# Nanobody recognition of a bacterial tRNA-specific adenosine deaminase

The target is a bacterial tRNA-specific adenosine deaminase, an enzyme that converts adenosine to inosine in tRNA.

Target sequence: MTHDKYWMNEALAEAGRGFALDEIPVGAVIVLGEECIARAHDMRETTGDPTAHAEMLALREGAKKIGDWRLADCDLYVTLEPCPMCAGAIILARIRRLVYGAPNHKSGAVQTHCRLLDIETFNHKVEVVSGVLADQSAELLKKFFAAKR

The binder is a nanobody, numbered sequentially along its chain rather than by an antibody convention.

Starting sequence: QVQLVESGGGLVQAGGSLRLSCAASGRTSSIGAMGWFRQAPGKEREIVGAINFEIDYIYYADSVRGRVTISRDYAQNTVYLQMNSLKPEDTAVYYCAALGTEDNVFMFIEKFYDYWGQGTQVTVSS

The two are predicted to dock like this:
Amino acid sequence: MTHDKYWMNEALAEAGRGFALDEIPVGAVIVLGEECIARAHDMRETTGDPTAHAEMLALREGAKKIGDWRLADCDLYVTLEPCPMCAGAIILARIRRLVYGAPNHKSGAVQTHCRLLDIETFNHKVEVVSGVLADQSAELLKKFFAAKR
Amino acid sequence: QVQLVESGGGLVQAGGSLRLSCAASGRTSSIGAMGWFRQAPGKEREIVGAINFEIDYIYYADSVRGRVTISRDYAQNTVYLQMNSLKPEDTAVYYCAALGTEDNVFMFIEKFYDYWGQGTQVTVSS
Repeated sequence: MTHDKYWMNEALAEAGRGFALDEIPVGAVIVLGEECIARAHDMRETTGDPTAHAEMLALREGAKKIGDWRLADCDLYVTLEPCPMCAGAIILARIRRLVYGAPNHKSGAVQTHCRLLDIETFNHKVEVVSGVLADQSAELLKKFFAAKR
Repeated sequence: QVQLVESGGGLVQAGGSLRLSCAASGRTSSIGAMGWFRQAPGKEREIVGAINFEIDYIYYADSVRGRVTISRDYAQNTVYLQMNSLKPEDTAVYYCAALGTEDNVFMFIEKFYDYWGQGTQVTVSS
């Protein structure tokens, strides 16, 4: 199994934990070298916080773990394409590399609705890899919404 | 069509080790993943870890990561849970479970596991 598929499976495990809590099953992990330094899933329903996306929680935890707001050597793995808020946070956190799974048809801001990480005048460039285990991420979301009230 | 039998449970002192076994029989070729779950008294059942039979991937829950190892013996259709550095909070009934090959993406989610063993008690004393 490739390095990126391994870590995307770890992000999918976090999404599954969210599923079990009736949260939208999006998961994220942050990796520094070979070490996972943060893992999170969506917690908007649990916390009542509209910004409690998996990426946001993982970025905050990673920054605490490192003791620095700059995550410059870190790779972020997330099961769903980041929204505009999270894409902006990824830039601000100086993430080296974003790896994501399924496209976000509603609010994806990396490749779907706009390309926030490709703005040439920004002072930080994020390497992007898309589509890693995308079918698995998409099926988990599909199953979640099919089971709703 | 699939029967799972756990063995290897028992009483162990804190800091000790224990190896659980789960023997599968019946339509074992239809199994896509196997998981270990545990339920402590008064708590909800939780995943300990799971092994995907198709993609050489093993998941471990954070509460046990670094202390357990899941392995498989293909010849005997048996999956093992090696637990080291056991703590009193590891005291629980441990269950083996399996899901089909087309459901491997759901290996992290308890409700998609179709086949369950009867459980084996692990008690860790201080």

The site is mostly helical. It includes the target's Met1, a stretch from Tyr6 to Ala20 that the nanobody meets with CDR2 and CDR3, and a stretch from Gln136 to Lys143 that it meets with CDR3. All structures and binding effects here are computed estimates, and experiments would be needed to confirm them. Each step alters the baseline, the best design so far.

Step 1. Y57F removes the hydroxyl from a CDR2 tyrosine that packs against the target's Met1, Tyr6 and Asn9 and hydrogen-bonds to Glu10. The predicted verdict on Y57F is reduced binding, and the baseline stands. The variant has no reliable modelled pose. Since phenylalanine keeps the ring, the likely cost is the hydrogen bond to Glu10.

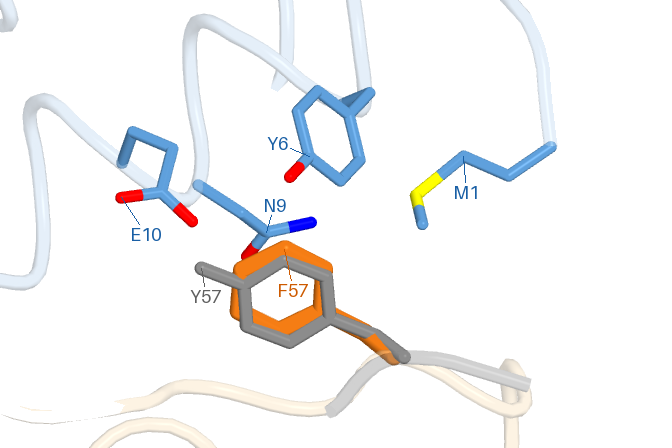
Y57F beside the target's Met1, Tyr6, Asn9 and Glu10, with the old side chain gray, the new one orange and target residues blue. The close-ups each come from a single predicted structure, whose polar contacts are dashed; the discussion ignores those that don't recur across predictions.

Step 2. I55M and Y57W change two CDR2 residues together: Ile55, which grazes the target's Met1 and Asn9, and the same Tyr57. The pair is predicted to be unfavorable for binding and is dropped. Again no dependable pose emerges. Tryptophan is bulkier and lacks the hydroxyl, which fits a preference for tyrosine, but the methionine may share the blame.

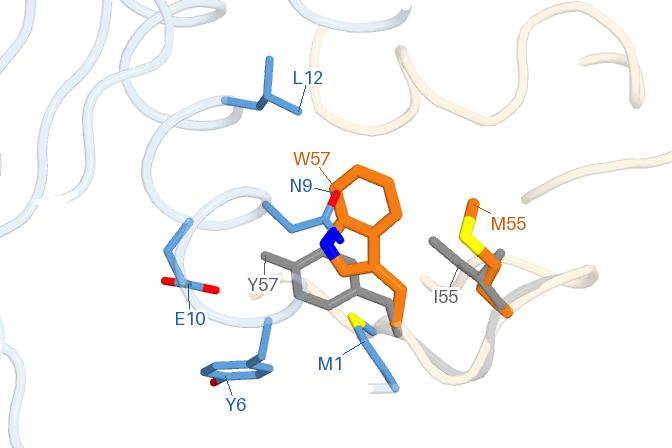
Y57W and I55M laid onto the earlier design's pose, with the target's Met1, Tyr6, Asn9, Glu10 and Leu12.

Step 3. I55T puts a smaller, polar residue in place of the isoleucine that grazes the target's Met1 and Asn9. It is a predicted gain for binding and enters the baseline. Thr55 only brushes Met1, so no new contact explains the gain. Threonine may simply suit this rim position better, leaving less hydrophobic surface in water.

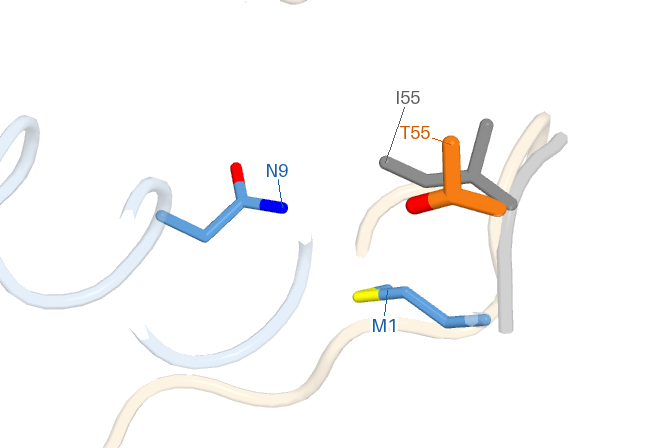
I55T near the target's Met1 and Asn9.

Step 4. T55S trims a methyl group from the residue brushing the target's Met1, while Y59M replaces a CDR2 tyrosine that packs against Ala13 and hydrogen-bonds to Arg17. With these changes predicted binding goes down, and neither is kept. The variant cannot be placed with confidence. Losing the ring and hydroxyl of Tyr59 is a plausible cause, although the two effects cannot be separated.

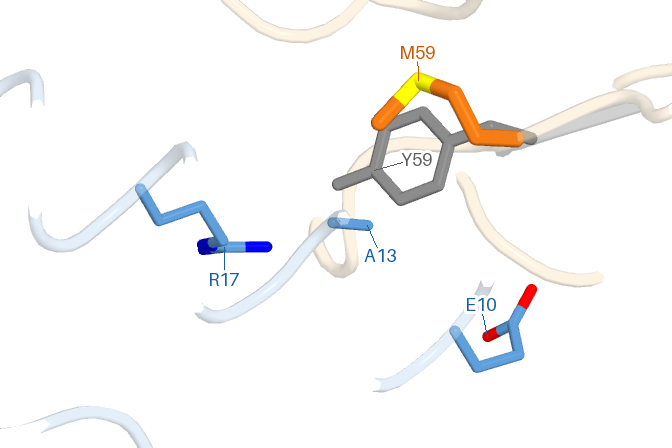
Y59M with the target's Glu10, Ala13 and Arg17.

Step 5. Here F108Y is examined, adding a hydroxyl to a CDR3 ring that lies against the target's Leu12 and Ala13. Computed binding is essentially unaffected, so the baseline keeps Phe108. Tyr108 retains that packing and hydrogen-bonds to the backbone of Asn9, while the binder's Lys111 loses contact with the target's Phe19. The new bond may only repay the cost of taking a hydroxyl out of water.

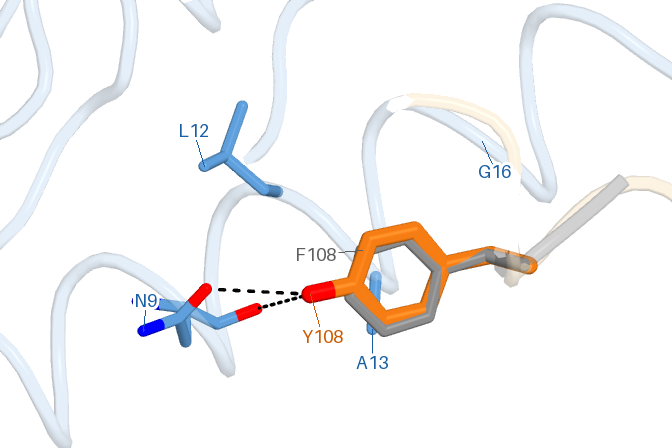
F108Y with the target's Asn9, Leu12, Ala13 and Gly16.

Step 6. F108V exchanges the same ring, on the target's Leu12 and Ala13, for a short branched side chain. The predicted verdict is strongly favorable, and Val108 joins the baseline. It packs against Ala13 and Gly16, while the binder's Lys111 again leaves the target's Phe19. Alanine and glycine present a low patch on the helix, and valine probably lets the loop settle against it more comfortably than either aromatic residue does.

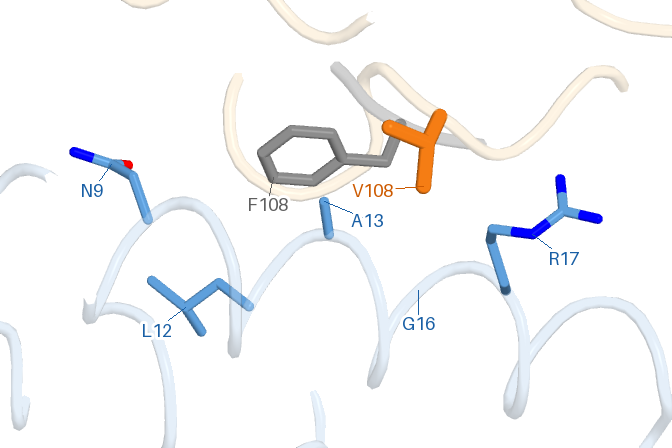
F108V with the target's Asn9, Leu12, Ala13, Gly16 and Arg17.

Step 7. D56G in CDR2 and D103N in CDR3 remove two negative charges, neither in steady contact with the target. The computed verdict is improved binding, and both changes are carried forward. Gly56 and Asn103 make no lasting contact either, so the interface offers no direct explanation. Altered loop conformation or less repulsion from the target's acidic residues could contribute, and neither change can be credited alone.

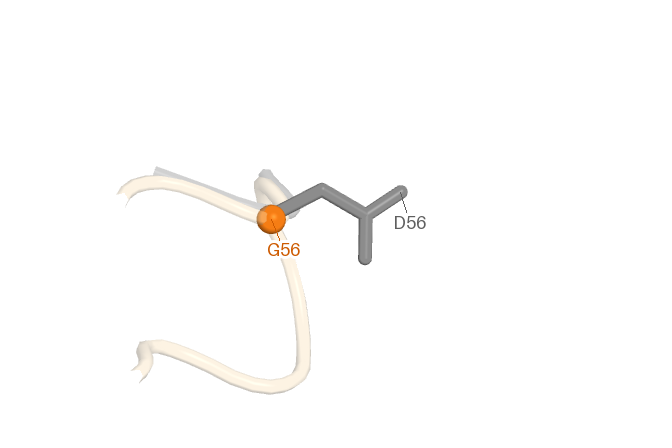
D56G, with no target residue close enough to be drawn.

Step 8. I58S shrinks the CDR2 residue between Tyr57 and Tyr59, which only skims the target's Glu10. Its modelled effect on binding is unfavorable, so Ile58 stays. Ser58 still skims Glu10, but the binder's Val105 loses its packing against the target's Leu140. The effect seems indirect: isoleucine, which favors extended backbone conformations, may help hold the neighboring tyrosines in position.

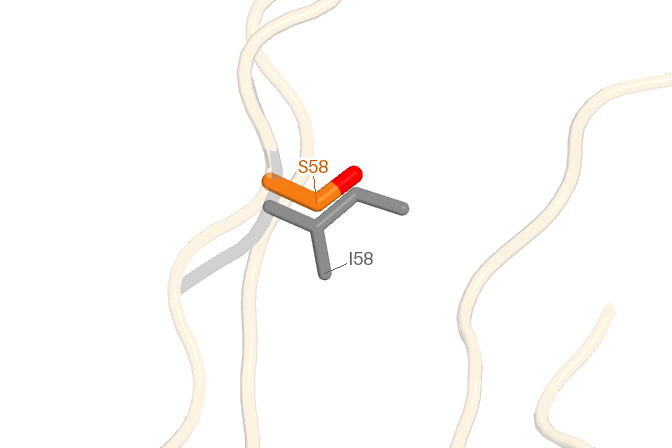
I58S, with no target residue close enough to be drawn.

Step 9. F112R puts a charged side chain in place of a CDR3 ring that packs against the target's Phe19 and Lys143. It is a large predicted loss for binding and is discarded. No reliable pose remains. The ring probably provides a close nonpolar fit that arginine cannot reproduce, and a positive charge beside Lys143 may add repulsion.

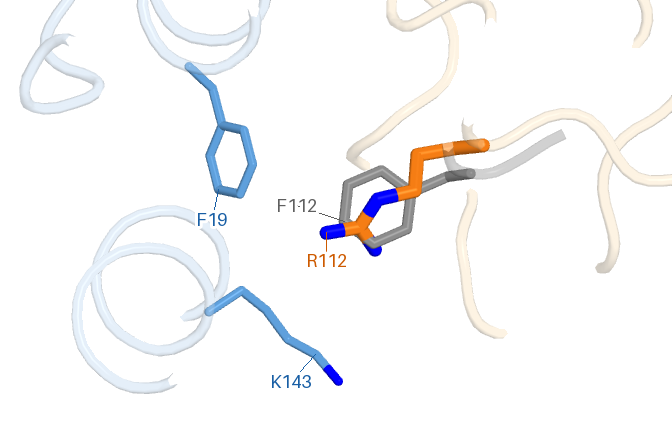
F112R with the target's Phe19 and Lys143.

Step 10. F112V places a smaller hydrophobic residue at the same contact with the target's Phe19 and Lys143. Predicted binding goes down sharply, leaving the baseline as it is. The complex has no well-defined arrangement. Hydrophobicity alone appears insufficient, perhaps because valine is too short to reach both partners.

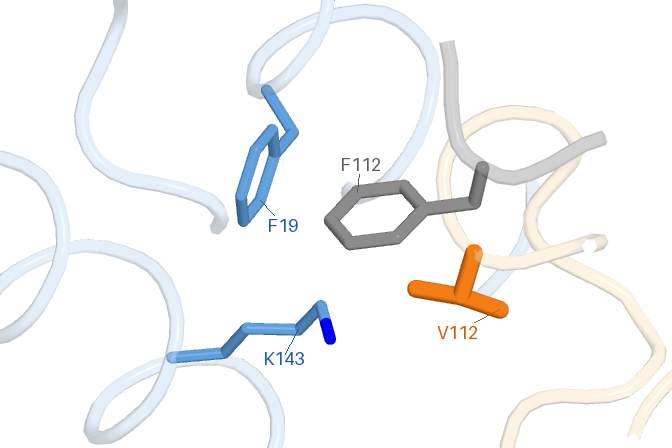
F112V with the target's Phe19 and Lys143.

Step 11. Here F112W is examined, enlarging the ring that meets the target's Phe19 and Lys143. Modelled binding is greatly diminished, and Phe112 is retained. Trp112 makes only glancing contact with both residues, and the binder's Val105 loses its packing against the target's Glu139. The larger ring seems to fit poorly and disturb the loop, suggesting that shape matters as well as aromatic character.

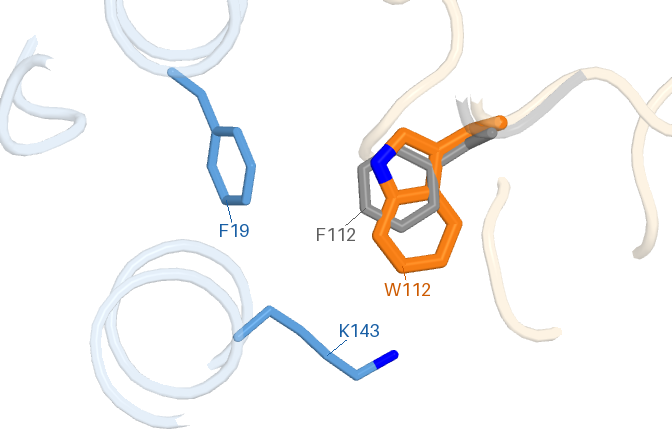
F112W with the target's Phe19 and Lys143.

Step 12. F106D substitutes a short acid for a CDR3 ring resting on the target's Leu140 and Lys143. The predicted verdict is strongly unfavorable, and the change is dropped. No trustworthy pose is found. Aspartate could in principle pair with Lys143, but it probably forfeits the nonpolar cover over Leu140 and brings a negative charge near Glu139.

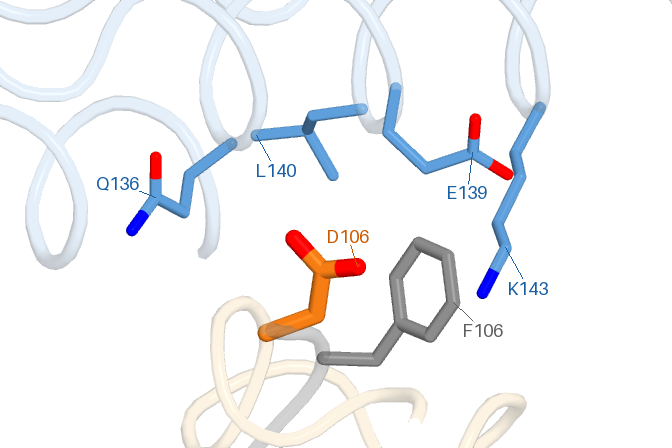
F106D with the target's Gln136, Glu139, Leu140 and Lys143.

Step 13. F112N sets a small, neutral amide where the ring meets the target's Phe19 and Lys143. The computed verdict is greatly reduced binding, and the baseline holds. The variant's placement is uncertain. With charged, polar, smaller and larger replacements all faring badly, the position appears to need phenylalanine's particular size and flat nonpolar face.

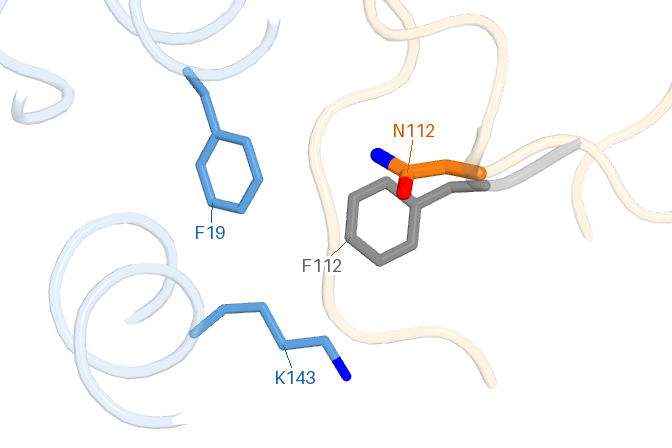
F112N laid onto the earlier design's pose, with the target's Phe19 and Lys143.

Step 14. V108F restores the original ring where valine packs against the target's Ala13 and Gly16, now with Gly56 and Asn103 present. Its predicted effect on binding is very unfavorable, so Val108 remains. Phe108 returns to Leu12 and Ala13, while the binder's Tyr57 loses packing against the target's Glu10, and Val105 against Leu140. These losses support the inference that bulk here hinders the seating of both loops.

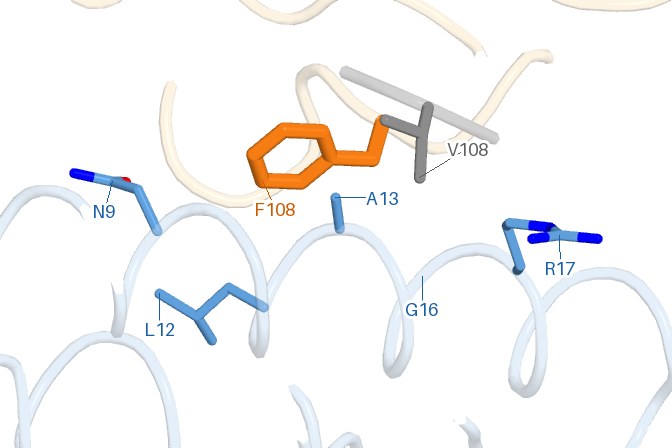
V108F with the target's Asn9, Leu12, Ala13, Gly16 and Arg17.

Step 15. V105R introduces a long, charged side chain at a CDR3 position packed against the target's Gln136, Glu139 and Leu140. It is a large loss for computed binding and is not kept. The variant yields no convincing pose. Glu139 offers a possible salt bridge, but arginine is probably too large and polar for the space that valine fills.

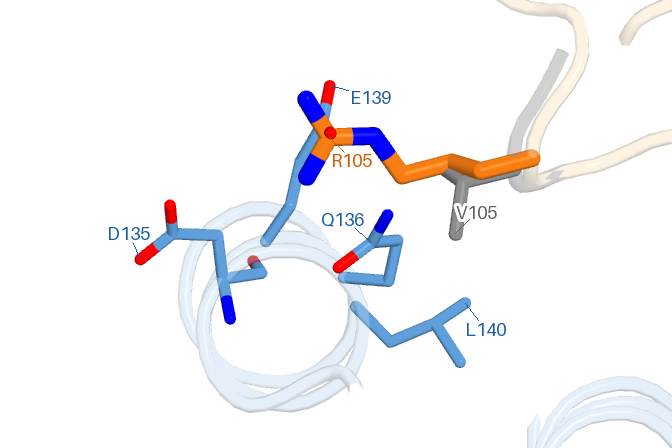
V105R laid onto the earlier design's pose, with the target's Asp135, Gln136, Glu139 and Leu140.

The best design overall is the baseline reached in step 7, carrying I55T, D56G, D103N and F108V. It is predicted to bind far better than the starting nanobody, and its interface is modelled with confidence.

Final sequence: QVQLVESGGGLVQAGGSLRLSCAASGRTSSIGAMGWFRQAPGKEREIVGAINFETGYIYYADSVRGRVTISRDYAQNTVYLQMNSLKPEDTAVYYCAALGTENNVFMVIEKFYDYWGQGTQVTVSS

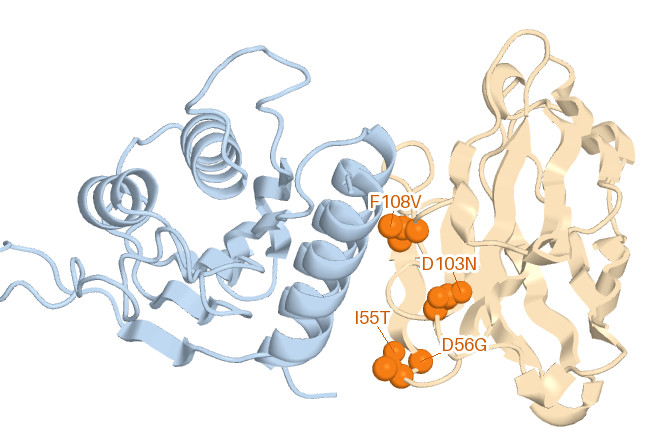
The whole final complex, with the target pale blue, the binder pale orange and the side chains that differ from the start as orange spheres.

Against this target, the predictions favor nonpolar CDR3 side chains matched in size to the surface beneath them. The binder's compact Val108 suits the target's Ala13 and Gly16, and Val105 fits against Gln136, Glu139 and Leu140. Phenylalanine is favored at 106, over Leu140 and Lys143, and at 112, against Phe19 and Lys143. The binder's Ile109, never varied, also covers the target's Gly16 and Phe19.

In CDR2, the predictions favor Tyr57, which packs against the target's Tyr6 and Asn9 and hydrogen-bonds to Glu10. That glutamate also forms a salt bridge with the binder's untested framework residue Arg65. Ile58 appears worth keeping, as does Tyr59 over the target's Ala13 and Arg17, though it was changed only in a pair. Threonine suits position 55, and Gly56 with Asn103 is favored as a combination.

The predictions argue against an aromatic ring at 108, losing the hydroxyl at 57, replacing Phe112, and trading the packing at 105 or 106 for a charge, even with an opposite charge nearby on the target.